A tryptophan sits among the strands that make up most of this site, in company with exposed leucines, a phenylalanine and scattered charges. The target is an FHA domain-containing protein from Microbacteriaceae, possibly just one domain of it, and the binder is an antibody Fv. Nothing here rests on binding measurements: every structure and outcome is a prediction.

Target: MDANERFLLQFSTGDSYAVRGGGLLGRHPAADPGTTATHLIRVPDAGRSVSKTHLQFGIDDGEFWILDRHSGNGTVLWAPGESPVRCEPGRRYRAPRGSRVEVGEQFFLLD

Starting Fv: VH: EVQLVESGGGLVQPKGSLKLSCAASGFTFSSYKMNWVRQAPGKGLEWVARIGRETNDYVTYYADSVKDRFTISRDDSQSMLYLQMNNLKTEDTAMYYCVRAPFFYWGQGTSVTVSS VL: DIQMTQSPASLSASVGETVTITCRASGNISGFVAWFQQKQGKSPQLLVYNRAFLADGVPSRFSGSGSGTQYSLKINSLQPEDFGSYYCQHFIDQIATFGGGTKLEIK

Predicted starting complex, target first:
């Protein structure tokens, strides 16, 4: 299939995922009723620093975006060459390839 | 504070066996994939093996140079990482490091010498 | 398999100089490139990850860059404590690959 439409997420836990569309990530993420074909990424978190459904993400026109789902400890975006941004809950942020995204005490690297 | 302490190194003859251990503390061991990396005297770094978490069914990966001779394993209840080394060769002589994914935290190493 | 060719193999420089160490991949790779410093008798320590992010406590005189097959570590205003060995590393598909290393000697 088309590698040009995917992003790679490499987590601080050592887990890696290839995603080709929208999804959710968290300690126990659950798809919203009525949605189809959603990536669900479970982040291990014995310390409970990651919310059950912490972050929503998607790909629009080849650009990856993130949206904090009102998480308890928040989401921080470190885009390449820019100052880190603490994400406002419910607001979409573009995350370019090379970004670091912090979700509680865990993070993922995006390429 | 993340700590990784390797042990079990020593002198062993070719074709012999040795089991290395790594005691982990200061973090939730079961939440992380783990690696072994080695360094022959005066040489560079070589990745050896990796083991996944319980939710990865503890899947393992090996460098070609050690495949079928080395076995990586873990005991999450004891926070221990292991490397069983069989049919040892002189080229396996190295300092062996325990490394937490994604290679951010390294132990001090344990020395293995394979010599007749 | 992707090979990482690191150059130079050794380098001598004076305090205050700027040096650049390069890694070339045998094929296109992701930006999941890291750089490690190893002082004699010590374990490697992370300097740079994800191509350009500095690890905690690493001085800003270190910087990483690159894309595609070419990646670099730059050390501005070299200090005596910077001497040692440097390794690039790439990680993809659960496989880690290290460059051959660069010994940095201070004149």

Numbering runs sequentially along each chain rather than following an antibody scheme. Binder residues are marked heavy or light.

## Design 1: heavy Y32R + light F91I

Heavy Y32 in CDR-H1 lay against target S12 and T13 and hydrogen-bonded to Q106, while light F91 in CDR-L3 rested on target Q10. With both swapped, the design ranked far lower than the start and had no reliable pose. Losing either ring could have been responsible.

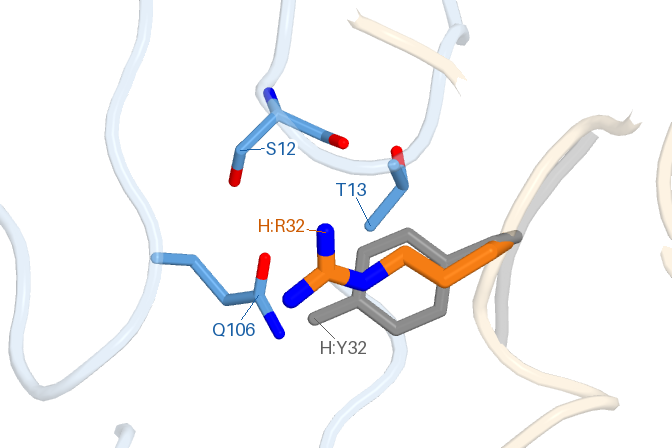
Heavy Y32R, overlaid on the earlier pose, near target S12, T13 and Q106, with the old side chain gray, the new one orange and the target blue. Throughout, dashed lines are the polar contacts of just the one model drawn; the text counts only contacts that most of the models share.

## Design 2: light S30Y

Light S30 in CDR-L1 sat against target D111, the last residue of the sequence. Tyrosine here ranked far lower. Its placement was uncertain, but a large ring may simply not fit where serine did.

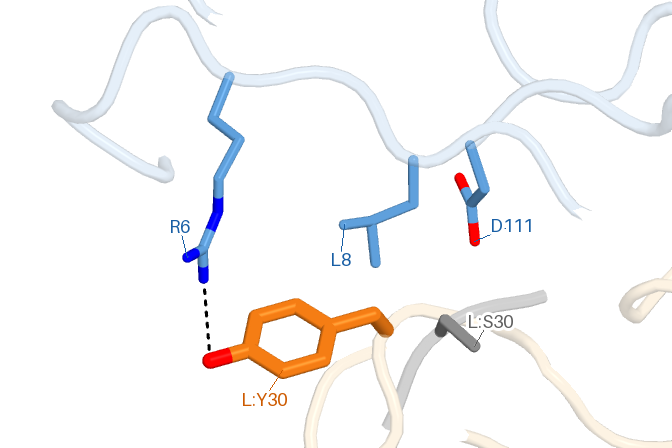
Light S30Y with target R6, L8 and D111.

## Design 3: light Y49I + light N50D

Light Y49, a framework residue, hydrogen-bonded to target R100, and light N50 in CDR-L2 to the backbone of target G98. Both also touched target L109. The pair of swaps ranked far lower, with no trustworthy complex. Isoleucine lacks tyrosine's hydroxyl and aspartate lacks asparagine's donor group, so either hydrogen bond may have been missed.

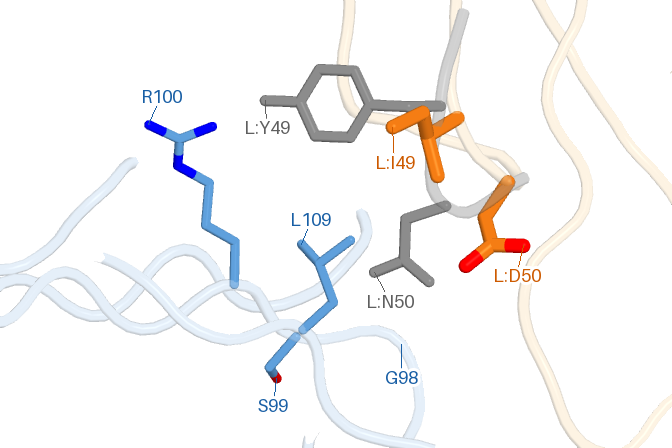
Light Y49I + N50D, overlaid on the earlier pose, with target G98, S99, R100 and L109.

## Design 4: light R51E + light F53W

In CDR-L2, light R51 had no consistent target contact, whereas light F53 leaned on target W78 and R100. The result ranked far lower and could not be docked with confidence. The charge reversal and the larger ring were both plausible causes.

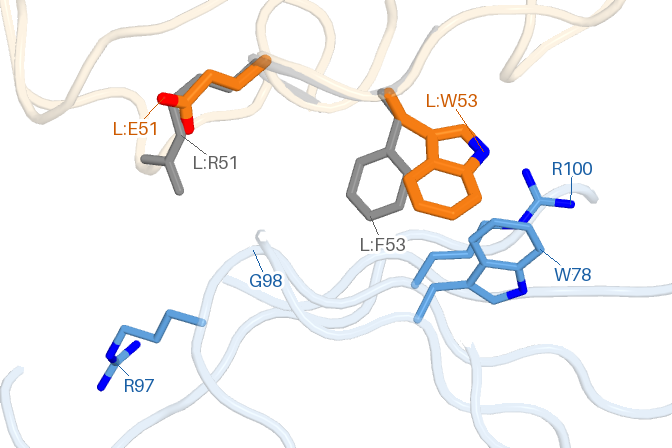
Light R51E + F53W, overlaid on the earlier pose, with target W78, R97, G98 and R100.

## Design 5: heavy R53Q + heavy F104L

Heavy R53 in CDR-H2 formed a salt bridge with target D15 and touched P44. Heavy F104 in CDR-H3 met target F107. Swapping both ranked far lower and left the pose unsettled. A charge pair and a ring-to-ring contact were given up together, so their separate worth stayed unknown.

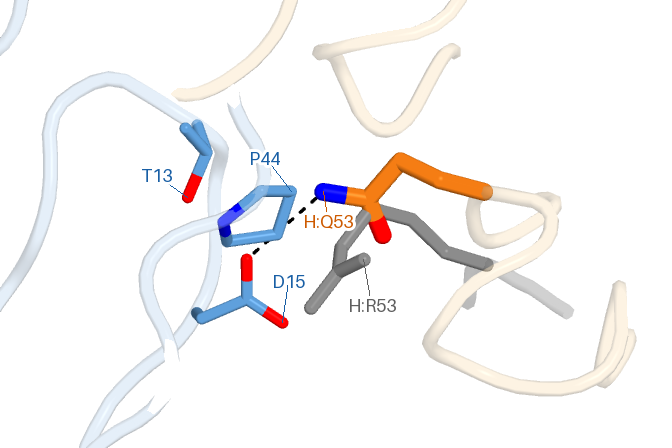
Heavy R53Q with target T13, D15 and P44.

## Design 6: heavy S31G + heavy Y32R

Heavy S31 only grazed target T13, P44 and A46, next to heavy Y32 on target S12, T13 and Q106. This design ranked far lower, without a dependable pose. Sharing Y32R with design 1 cast suspicion on that swap, though glycine could also have loosened the loop.

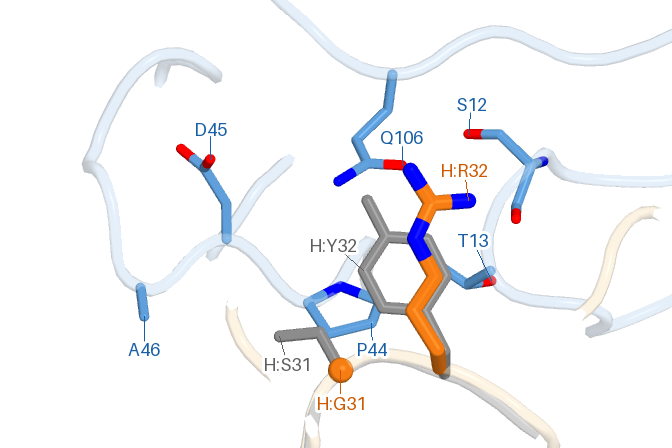
Heavy S31G + Y32R, overlaid on the earlier pose, with target S12, T13, P44, D45, A46 and Q106.

## Design 7: heavy K33Y + light G31A

Heavy K33 made a backbone-to-backbone hydrogen bond with target T13, lay over G14 and D15, and formed a salt bridge with D15. Light G31 hydrogen-bonded through its backbone to target D111. The design ranked higher than the start, and both swaps were carried forward as the best design so far.

Heavy Y33 kept the backbone bond and the packing but gave up the salt bridge, and light A31 kept its backbone bond. Light Q94 gained hydrogen bonds to target S16 and the G14 backbone. A flat ring may suit the exposed surface at a glycine, with heavy R53 still there to pair with target D15, but neither swap was tested alone.

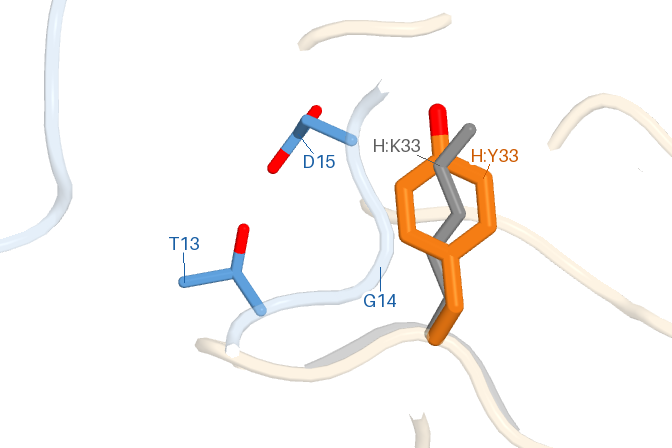
Heavy K33Y with target T13, G14 and D15.

## Design 8: heavy S31A + heavy R50Y

Heavy S31 brushed target T13, P44 and A46, and heavy R50 in CDR-H2 hydrogen-bonded to the target G14 backbone. Against the best design so far, this ranked far lower. No convincing pose emerged to show whether the lost serine hydroxyl or the rigid new ring mattered more.

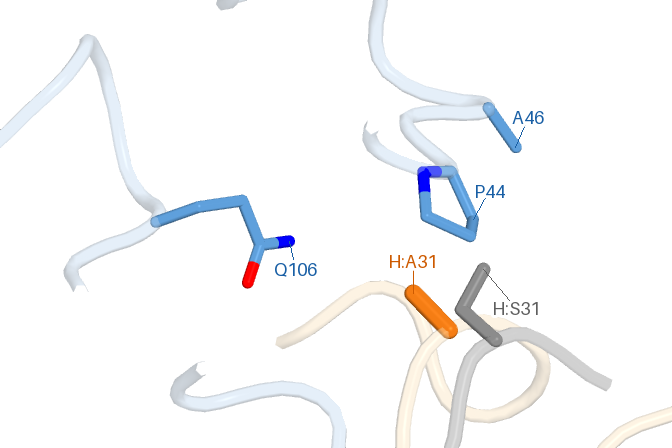
Heavy S31A with target P44, A46 and Q106.

## Design 9: heavy Y33S

Heavy Y33 covered target G14 and D15 while its backbone bonded to T13. Shrinking it to serine ranked far lower. The backbone bond and G14 contact survived, but the D15 contact went, as did light Q94's bond to target G14. This position seemed to need a side chain long enough to reach D15, as both lysine and tyrosine were.

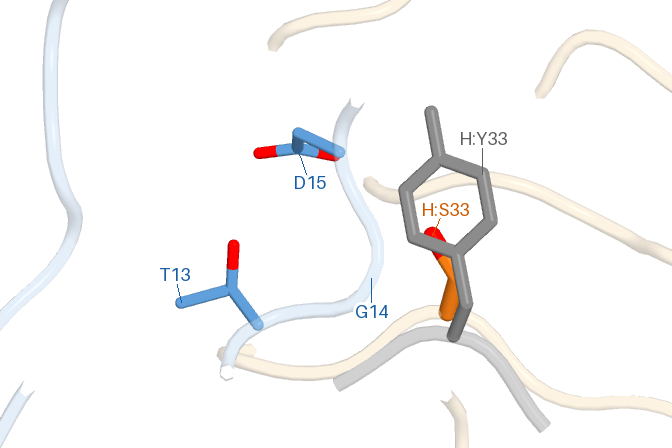
Heavy Y33S with target T13, G14 and D15.

## Design 10: heavy R53Y + light S30M

Heavy R53 paired with target D15 and touched P44, and light S30 by now only skimmed target D111. The combination ranked far lower, and its pose was unreliable. It both removed the salt bridge and lengthened light 30, echoing designs 5 and 2 without separating the causes.

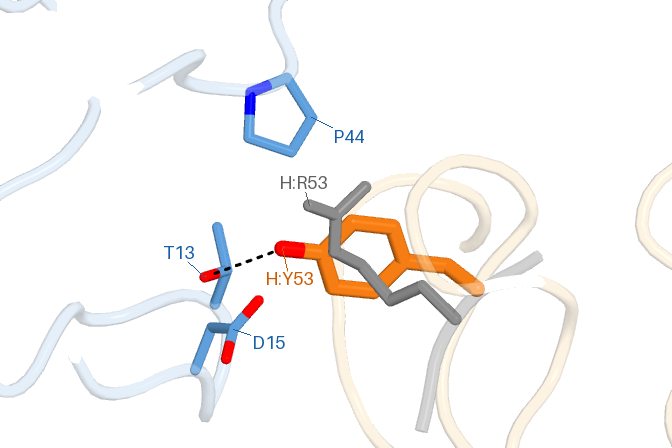
Heavy R53Y with target T13, D15 and P44.

## Design 11: light F32I

Light F32 in CDR-L1 spread across target L8, Q10, L109, L110 and D111. The isoleucine version ranked far lower. It reached only D111, and a new contact between light N50 and target G98 did not compensate. Being hydrophobic was apparently not enough, as this leucine-rich patch seemed to need the ring's breadth.

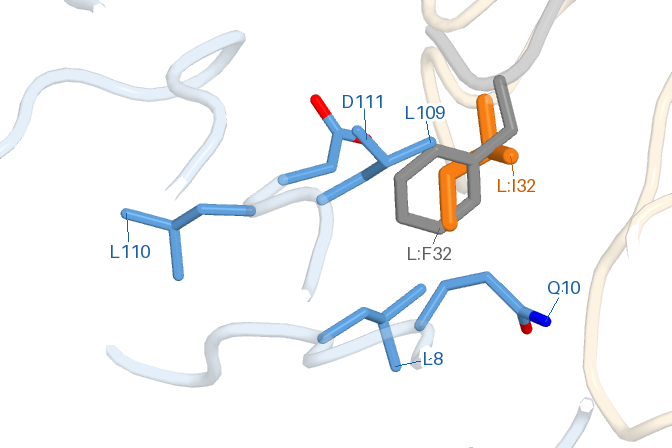
Light F32I with target L8, Q10, L109, L110 and D111.

## Design 12: heavy S31N

Heavy S31, in marginal contact with target T13, P44 and A46, became asparagine. Even this modest swap ranked far lower and gave no credible pose. The serine's faint contacts did not explain so large a drop.

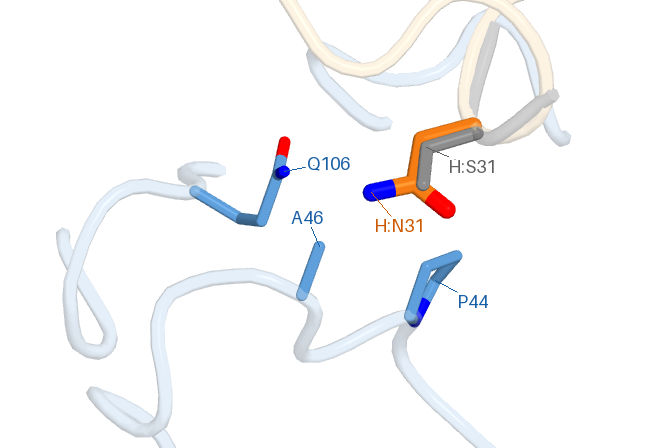
Heavy S31N, overlaid on the earlier pose, with target P44, A46 and Q106.

## Design 13: heavy S31L

The same serine beside target T13, P44 and A46 was swapped for leucine. Again the design ranked far lower, with its placement in doubt. Since polar and nonpolar replacements fared alike, space may be tight or serine may support the loop's shape. The glycine and alanine designs carried other swaps and could not settle this.

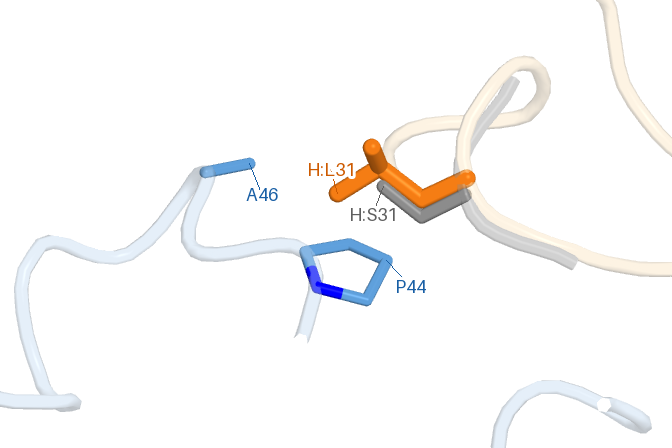
Heavy S31L, overlaid on the earlier pose, with target P44 and A46.

## Design 14: heavy P102L

Heavy P102 in CDR-H3 touched only target S12. With leucine the design ranked far higher and became the best design so far, so the swap was kept. Heavy L102 retained S12 and extended to target Q10 and F11. It probably filled space along this strand that the compact proline had left empty, and removing proline's backbone constraint may have helped too.

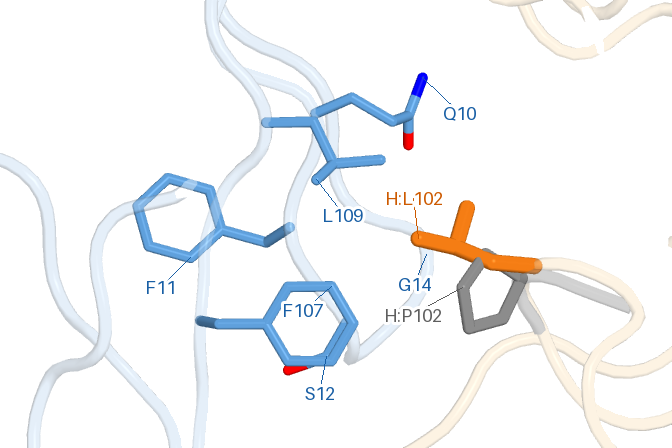
Heavy P102L with target Q10, F11, S12, G14, F107 and L109.

## Design 15: light Y49E

Light Y49 hydrogen-bonded to target R100 and rested on L109. Glutamate ranked lower. It formed a salt bridge with R100, and light R51 gained one with target D111, but the L109 contact disappeared. Exposed charge pairs compete with water, and these likely repaid less than the ring's cover of the leucine.

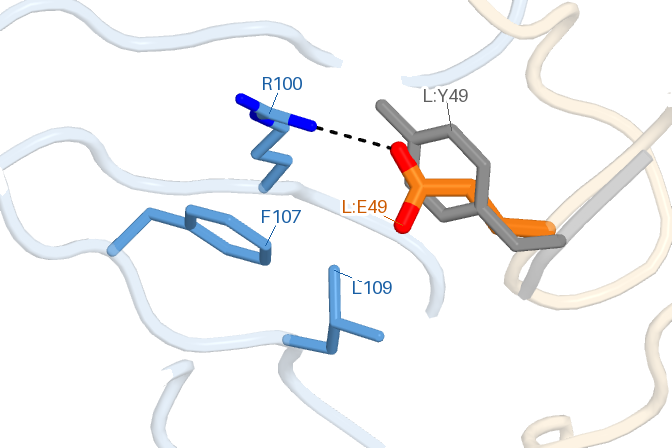
Light Y49E with target R100, F107 and L109.

## Design 16: light S30T

Light S30 lay against target D111. Threonine ranked about the same and was not adopted. It held the same contact, suggesting room for an extra methyl but little to gain from it.

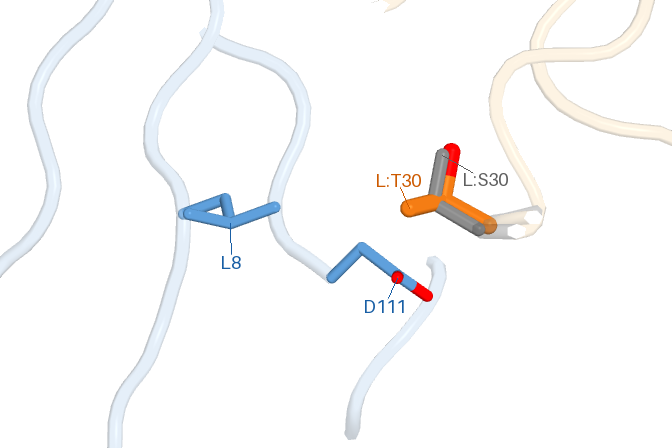
Light S30T with target L8 and D111.

## Design 17: heavy R50N + light A31G

Heavy R50 bonded to the target G14 backbone, and light A31's backbone to target D111. The ranking hardly moved, and neither swap was kept.

Light G31 preserved the backbone bond, while heavy N50 had no lasting target contact. Heavy Y33 gained a hydrogen bond to target D15, light F91 traded its packing on target Q10 for a backbone hydrogen bond, and light I92 touched Q10. Heavy L102 lost target F11, and light Q94 lost its G14 bond. These shifts may have balanced out, implying that neither the arginine nor the alanine was indispensable.

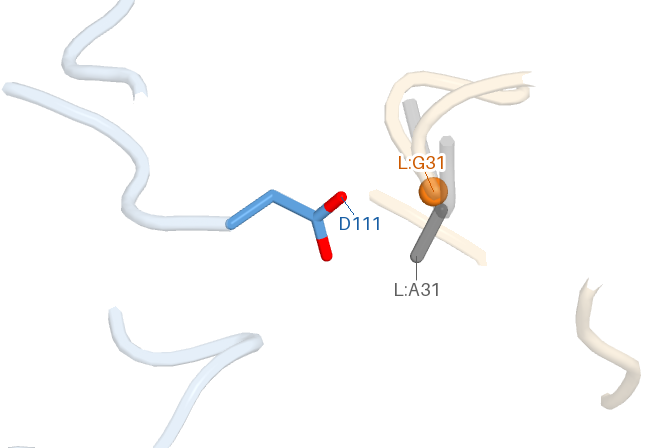
Light A31G with target D111.

## Design 18: light S30N

Light S30, still against target D111, was swapped for asparagine. This ranked level with the best design so far and was not carried forward. Asparagine made only glancing contact with D111, consistent with an edge position that accepts small polar residues.

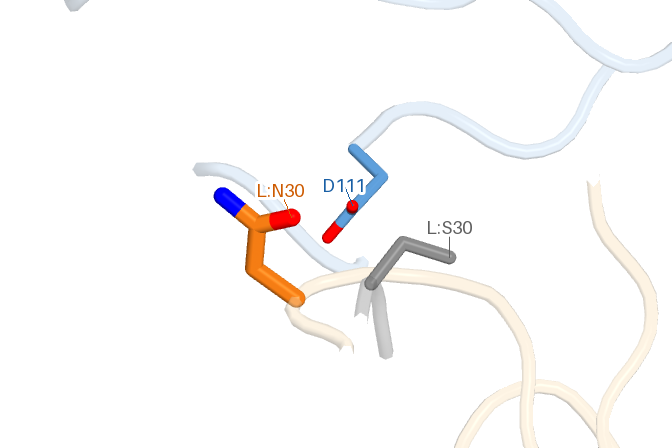
Light S30N with target D111.

## What the predictions favor at this site

The overall best was design 14, carrying heavy K33Y + heavy P102L + light G31A. It ranked far higher than the start and had a confidently predicted interface.

Final Fv: VH: EVQLVESGGGLVQPKGSLKLSCAASGFTFSSYYMNWVRQAPGKGLEWVARIGRETNDYVTYYADSVKDRFTISRDDSQSMLYLQMNNLKTEDTAMYYCVRALFFYWGQGTSVTVSS VL: DIQMTQSPASLSASVGETVTITCRASGNISAFVAWFQQKQGKSPQLLVYNRAFLADGVPSRFSGSGSGTQYSLKINSLQPEDFGSYYCQHFIDQIATFGGGTKLEIK

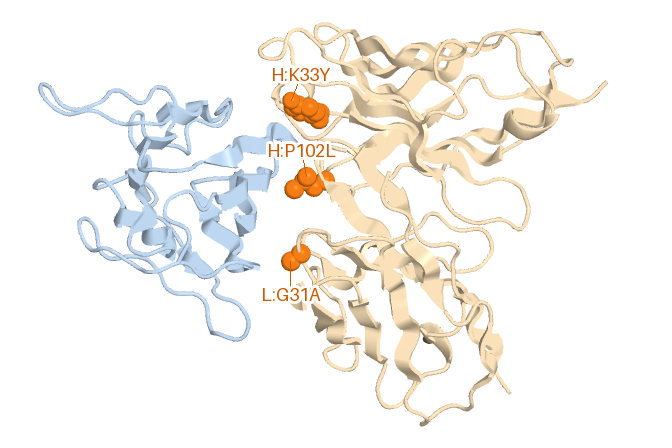
The final complex, with the target pale blue, the binder pale orange and side chains differing from the start as orange spheres.

The predictions favored broad side chains over the target's exposed strands and the adjoining turn. Single swaps supported leucine at heavy 102 along target Q10 to S12, phenylalanine at light 32 over target L8 and L109, tyrosine at heavy 33 over target G14 and D15, and tyrosine at light 49 bridging target L109 and R100.

Heavy Y32, R53 and F104 and light N50, F53 and F91 also carried the modelled interface. They looked worth keeping, though they were only ever swapped in pairs. At the edges, the predictions preferred serine at heavy 31, a small polar residue at light 30, and glycine or alanine at light 31, whose backbone held target D111.

The moves they disfavored were shrinking the central rings, trading nonpolar cover for a salt bridge, and adding bulk at heavy 31 or light 30 just because the existing contact looked slight.